# Reshaping a nanobody's interface with acyl carrier protein

The target, an acyl carrier protein from Burkholderiaceae: MKNELRTIIKDVAHLEASIDHIADSDDLYEAGLSSLNTIQLMLAIEKRFNIEIPDEMLNRQLFQSIDSLAGAVTHLQRAAQSA

The starting nanobody: DVQLVESGGGLVQAGGSLRLSCAASGFTISRALLYWGRQAPGKGREWVSGIAGPGGFPAYASSVKGRFTISRDNAKNTLYLQMNNLKPEDTALYYCVKIERVRDPETGELGYYEYWGQGTQVTVSS

Structure prediction before any mutation:
Amino acid sequence: MKNELRTIIKDVAHLEASIDHIADSDDLYEAGLSSLNTIQLMLAIEKRFNIEIPDEMLNRQLFQSIDSLAGAVTHLQRAAQSA
Amino acid sequence: DVQLVESGGGLVQAGGSLRLSCAASGFTISRALLYWGRQAPGKGREWVSGIAGPGGFPAYASSVKGRFTISRDNAKNTLYLQMNNLKPEDTALYYCVKIERVRDPETGELGYYEYWGQGTQVTVSS
């Protein structure tokens, strides 16, 4: 999952630093994630993992790190399977 | 019917300001995923600014950050783009887009559909 997230971030966000040099807990905004890229990133993640991120989860904290994104994806996938 | 009607474009000198409006009908903007895009002559489309989520989480391209402000007025069902300190490179057709999530009823795969406005021209002279 985290490798897939890194691929999506690389393709969508065009970060100046290589995604391989960004730790899972590193702040993506400090690594160059622009505010516009967060919407494009959200749509790419929803499509790749076939999830729908609820509006209440769409905040700055969601996109803070690879860990934050992975936690949200895992949570939403488990919720969809349990329904 | 979903409709998006942009207005507020025009000719302005560098350093000037314009406020674009996107009047929406057929849906409630407070729950929609909306963004402003632009297309300069002979160039591809560029995402400019978007707004999503109940907290009004705004997003901006680096080229416009600090100069442009996105907002929405839920009572008027209208999306706005305030453009300050305009530059000649901001010259483009500006359009608003609604993103609608759609699931394929056969596969369950999540996709999305885009509704586009006709656009409003912004021309910034030097």

The site combined a greasy helical surface, around target Ile39, Met42 and Leu43, with a polar edge bearing Glu46, Asn50, Glu52 and Asp55. Numbering runs sequentially along each chain, without an antibody scheme.

Each mutant was built on the best design so far, called the baseline, and compared with it. All structures and outcomes were computed predictions, untested by experiment.

## CDR3 at the acidic edge, CDR2 at the helix

Relative to the baseline, phenylalanine in place of binder Arg101 was predicted to disfavor complex formation. This CDR3 arginine had formed salt bridges with target Glu46 and Glu52 and a hydrogen bond to the Ile53 backbone. Phenylalanine can supply neither interaction, and the mutant could not be placed reliably.

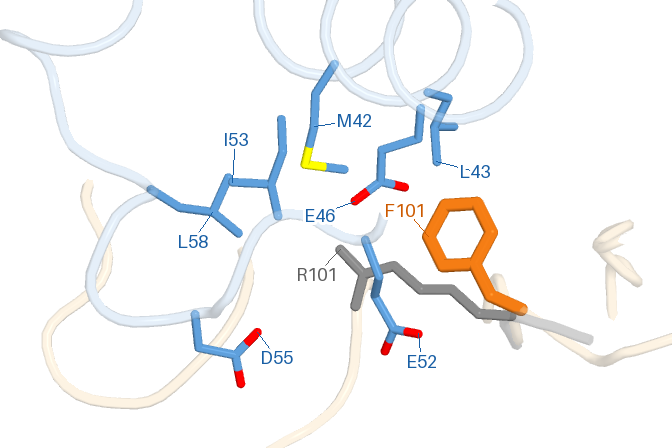
Phenylalanine (orange) in place of Arg101 (gray), overlaid on the baseline pose, with target residues including Glu46, Glu52 and Ile53 in blue. The close-ups each come from a single predicted structure, whose polar contacts are dashed; the text goes by what most predictions agree on, which may be fewer bonds.

With asparagine in place of Arg101, the binder was expected to bind less tightly. Its pose was uncertain, but asparagine is short and neutral, suggesting that polarity alone could not replace arginine's reach and charge.

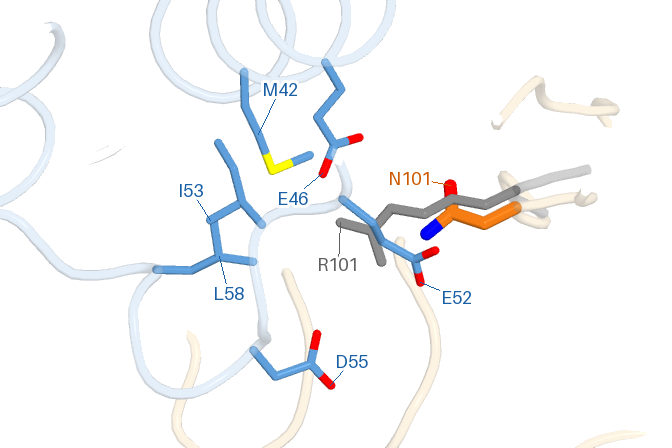
Asparagine in place of Arg101, overlaid on the baseline pose near target Glu46 and Glu52.

According to the prediction, aspartate in place of Gly50 with lysine in place of Phe57, both in CDR2, bound worse. Gly50 had grazed target Ile39, while Phe57 had rested against target Thr38, Arg60 and Phe63. No dependable pose emerged, and either new charge may have suited this largely nonpolar patch poorly.

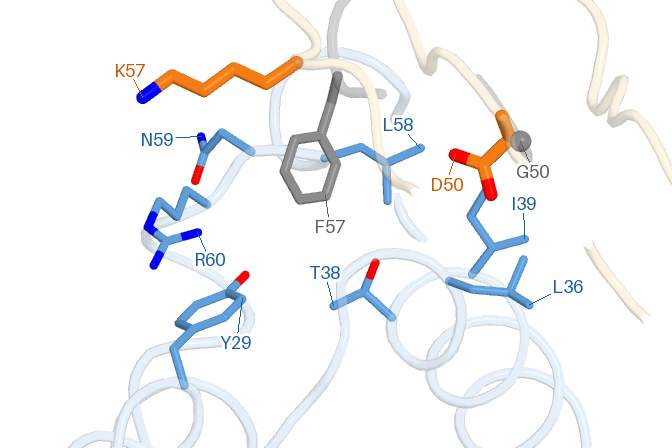
Aspartate and lysine in place of Gly50 and Phe57, overlaid on the baseline pose near target Thr38, Ile39 and Arg60.

Leucines in place of binder Phe57 and Arg101 were set against the baseline, and computed binding was inferior. An aromatic ring and the arginine's salt bridges were removed together, leaving the pose unresolved and their separate costs unknown.

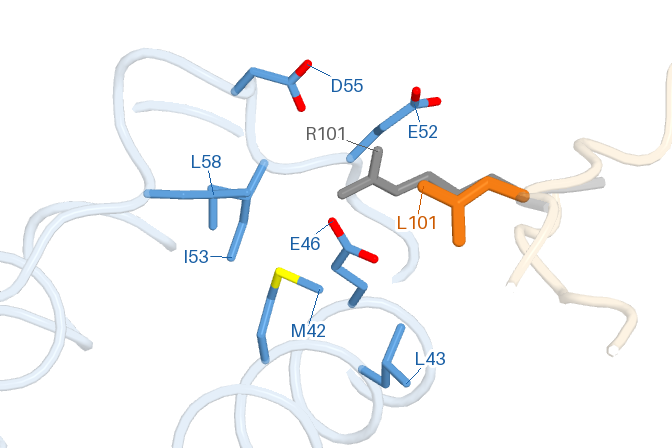
Leucine in place of Arg101, overlaid on the baseline pose near target Glu46 and Glu52.

Lysine in place of Gly108 with tryptophan in place of Leu110 seemed to leave modelled complex formation unaffected. Both CDR3 positions still bonded to target Asn50 through their backbones, which may explain the tolerance. Tryptophan lay against target Asn50, Ile51 and Glu52, whereas leucine had met Glu46 and Glu52. Neither mutation was kept.

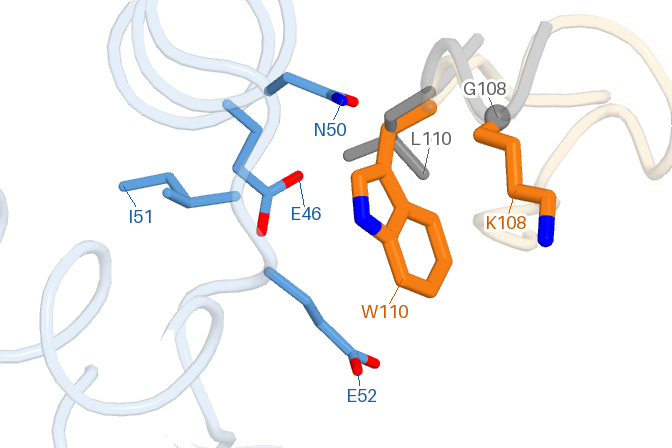
Lysine and tryptophan in place of Gly108 and Leu110, beside target Asn50, Ile51 and Glu52.

The binder with tyrosine in place of Arg101 was predicted to bind less tightly. It too lacked a trustworthy pose. Aromatic and polar replacements had both fallen short, pointing to a need for positive charge near the target's glutamates.

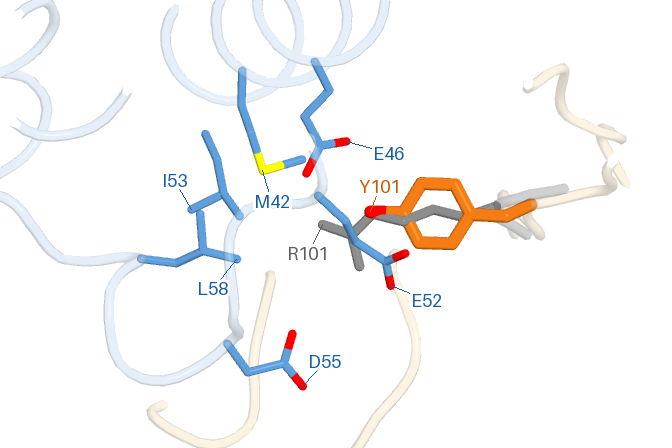
Tyrosine in place of Arg101, overlaid on the baseline pose near target Glu46 and Glu52.

In the prediction, tyrosine in place of CDR2's Ala59 bound about as well as the baseline. Alanine had only brushed target Leu36 and Thr38, while the ring leaned on Asn37 and Ile39. The added contact brought no evident benefit, so the starting design remained the baseline.

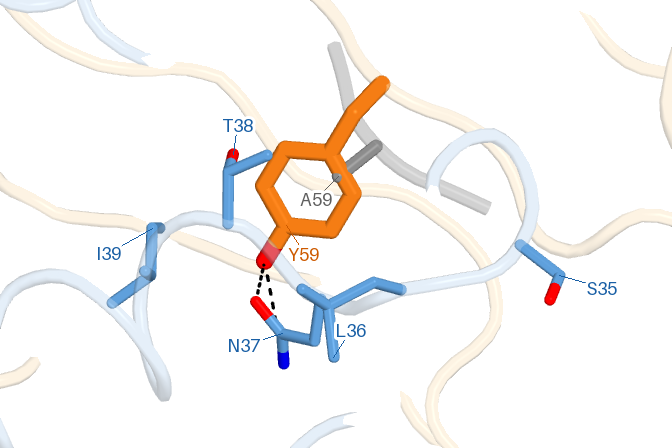
Tyrosine in place of Ala59, beside target Leu36, Asn37 and Ile39.

## Around target Asp55, Leu43 and Glu46

Arginine in place of Pro54 with threonine in place of Gly55, both in CDR2, gave superior computed binding. Proline had rested on target Asp55 and Glu56; Arg54 instead bonded to Asp55 through its own backbone, while Thr55 made no lasting contact. Binder Leu33 and Trp47 replaced Ile99 against target Leu43, and binder Arg101 lost its bond to target Ile53. Replacing proline frees a backbone NH, a plausible benefit, although neither mutation was tested alone. Both entered the baseline.

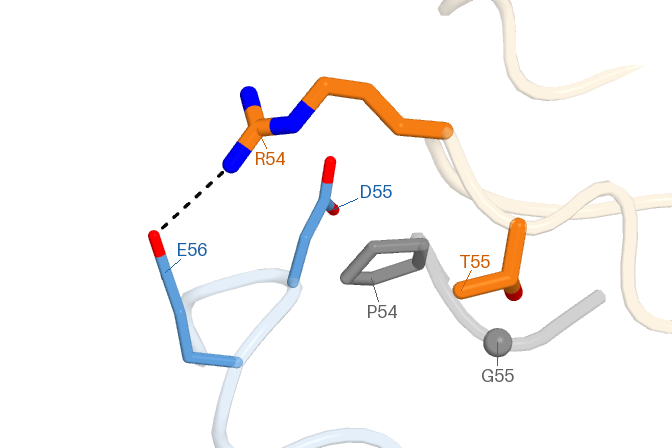
Arginine and threonine in place of Pro54 and Gly55, near target Asp55 and Glu56.

Relative to this new baseline, leucine in place of binder Arg54 was predicted to disfavor the complex. Leucine touched target Asp55 without the backbone hydrogen bond. Binder Thr55 gained contacts with target Leu58 and Asn59, but binder Leu33 and Trp47 lost packing along the helix. A greasy side chain probably suited this acidic spot less well.

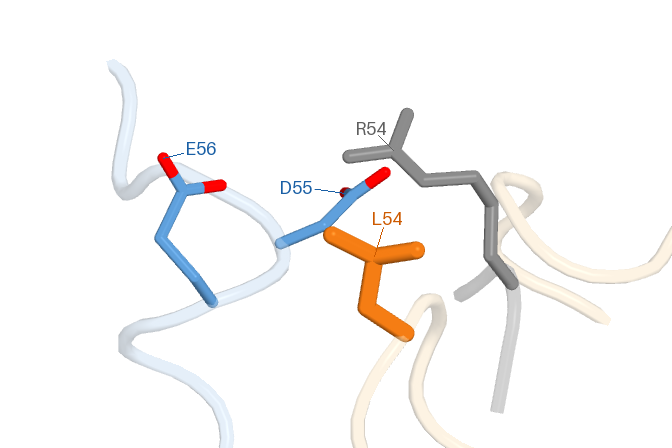
Leucine in place of Arg54, near target Asp55 and Glu56.

With methionine in place of CDR3's Tyr112, the binder was expected to hold the target less tightly. Tyrosine had packed against target Leu43 while hydrogen bonding to that residue's backbone and to Glu46. Methionine preserved only the packing, suggesting that the hydroxyl mattered.

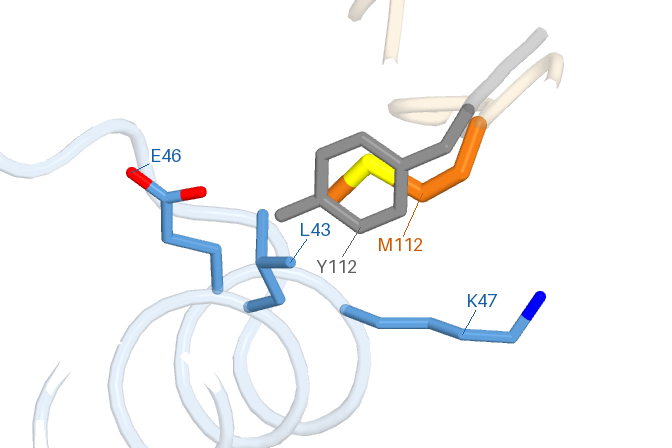
Methionine in place of Tyr112, beside target Leu43, Glu46 and Lys47.

According to the prediction, asparagine in place of Arg103 with glutamate in place of Leu110 bound far worse. In CDR3, Arg103 had made a hydrogen bond to target Asn50 and a salt bridge with Glu52, while Leu110 had lain against target Glu46. The mutant had no reliable pose. Removing a positive charge and adding a negative one may together have repelled the acidic edge.

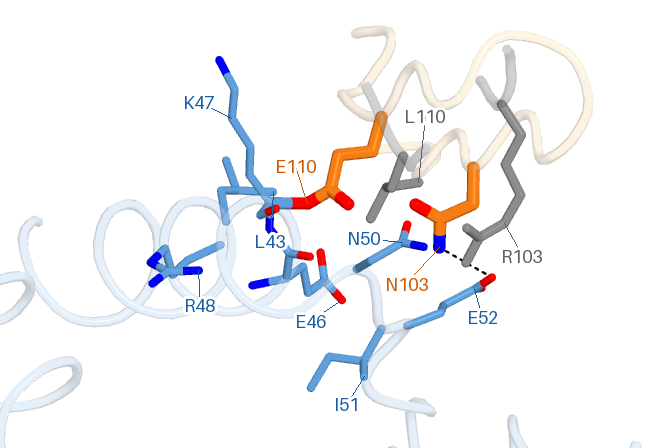
Asparagine and glutamate in place of Arg103 and Leu110, near target Glu46, Asn50 and Glu52.

Set against the baseline, a binder with lysine in place of Arg54 and valine in place of Tyr112 showed inferior modelled binding. Lys54 kept the backbone bond to target Asp55, but Val112 scarcely reached target Leu43 and lacked tyrosine's hydrogen bonds. Binder Leu33 and Trp47 also lost hold of Leu43. Valine seemed the likelier cause, though the pairing left that open.

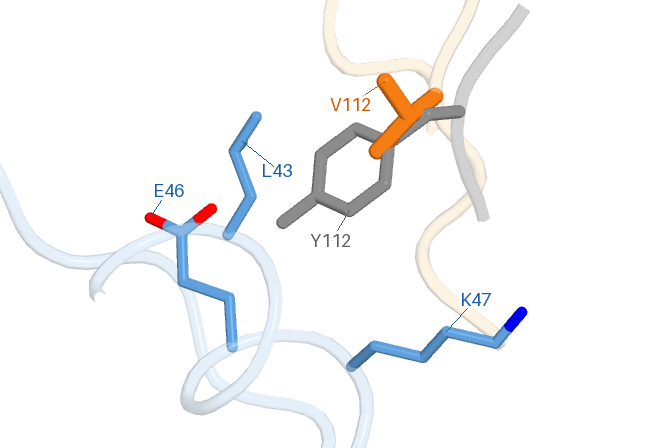
Valine in place of Tyr112, beside target Leu43 and Glu46.

## Along the target helix bearing Ile39

Glycine in place of CDR2's Ala59 was predicted to favor complex formation, and it joined the baseline. Alanine had by now been pressing on target Ser35, Leu36 and Ile39, which glycine merely skimmed. Binder Ile99 regained target Leu43, while binder Trp47 left Ile39. Removing the methyl group may have let neighboring residues settle more comfortably.

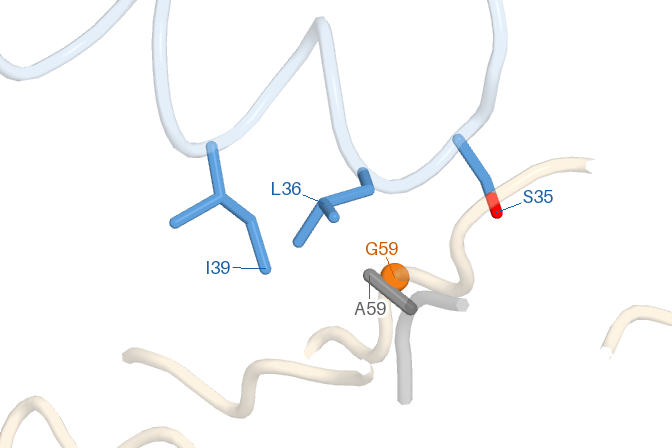
Glycine in place of Ala59, beside target Ser35, Leu36 and Ile39.

The mutant with isoleucine in place of CDR2's Pro58 and serine in place of CDR3's Glu106 was computed to bind more tightly, and both mutations were kept. Position 58 still only grazed target Ser35 and Ile39, and position 106 had no persistent contact either way. The contacts did not explain the gain, though shedding a negative charge might help against an acidic surface.

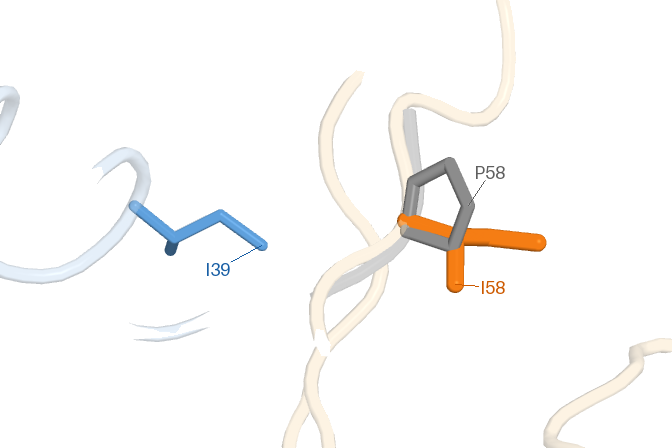
Isoleucine in place of Pro58, near target Ile39.

In the prediction, lysine in place of binder Tyr112 bound worse. Tyrosine's packing and hydrogen bonds at target Leu43 and Glu46 disappeared, and lysine found no stable partner. Positive charge near a glutamate was apparently no substitute for a well-placed ring and hydroxyl.

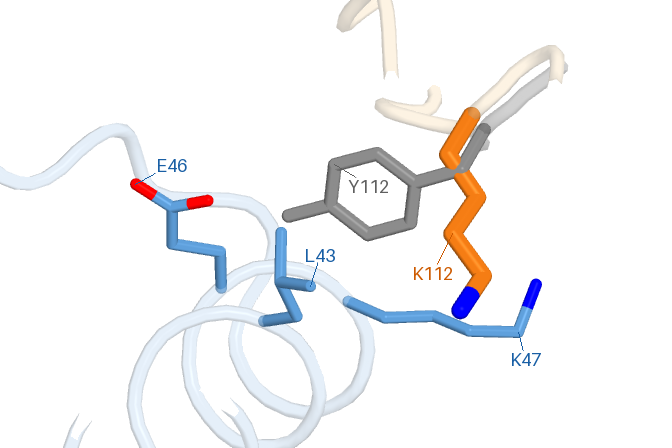
Lysine in place of Tyr112, beside target Leu43, Glu46 and Lys47.

Alanine in place of CDR2's Gly50 was compared with the baseline, and its predicted binding was superior. The new methyl group nestled against target Ile39, which glycine had hardly reached, although binder Ile99 lost contact with target Leu43. Alanine probably filled a small nonpolar gap, and it was carried forward.

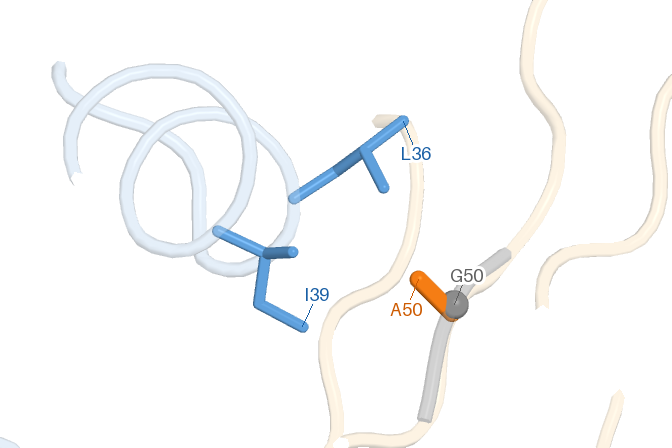
Alanine in place of Gly50, beside target Leu36 and Ile39.

Relative to that baseline, isoleucine in place of binder Gly59 was predicted to disfavor complex formation strongly. It packed against target Ser35, Leu36 and Ile39, and some contacts appeared elsewhere, but binder Ala50 lost target Ile39 and binder Phe57 lost target Thr38 and Phe63. Since tyrosine had been tolerated here in the starting design, the trouble may have been branching close to the backbone, or a snugger fit in this baseline.

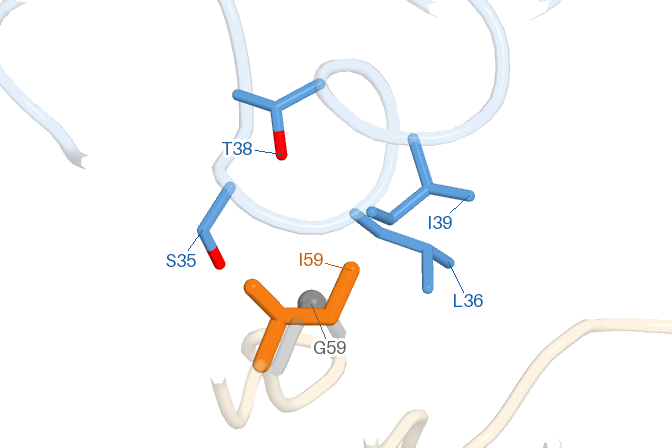
Isoleucine in place of Gly59, beside target Ser35, Leu36, Thr38 and Ile39.

## The whole interface

The best design carried Ala50, Arg54, Thr55, Ile58, Gly59 and Ser106. Its interface was modelled with confidence, and its predicted binding was far better than the starting nanobody's.

Its sequence: DVQLVESGGGLVQAGGSLRLSCAASGFTISRALLYWGRQAPGKGREWVSAIAGRTGFIGYASSVKGRFTISRDNAKNTLYLQMNNLKPEDTALYYCVKIERVRDPSTGELGYYEYWGQGTQVTVSS

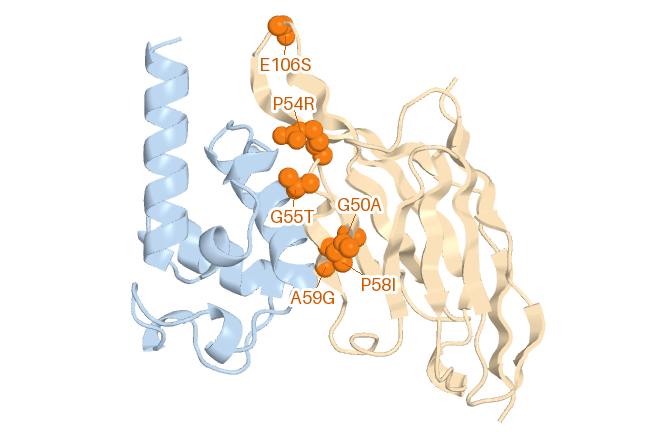
The final complex, with the target pale blue, the binder pale orange and side chains that differ from the start as orange spheres.

At the target's acidic edge, the predictions favored long, positive side chains, with binder Arg101 pairing with target Glu46 and binder Arg103 with target Glu52. They also favored tyrosine at binder position 112, joining packing on target Leu43 to hydrogen bonding, and arginine at 54, whose backbone bonded to target Asp55.

On the greasy surface, the favored design used binder Leu33, Trp47 and aromatic Phe57 for packing, with little bulk nearby: alanine at 50 and glycine at 59.

The predictions argued against neutral replacements for binder Arg101, loss of Tyr112, leucine at 54 and isoleucine at 59. Less directly, paired mutations warned against placing charges on the greasy patch or making CDR3 more negative where it faced the target's glutamates.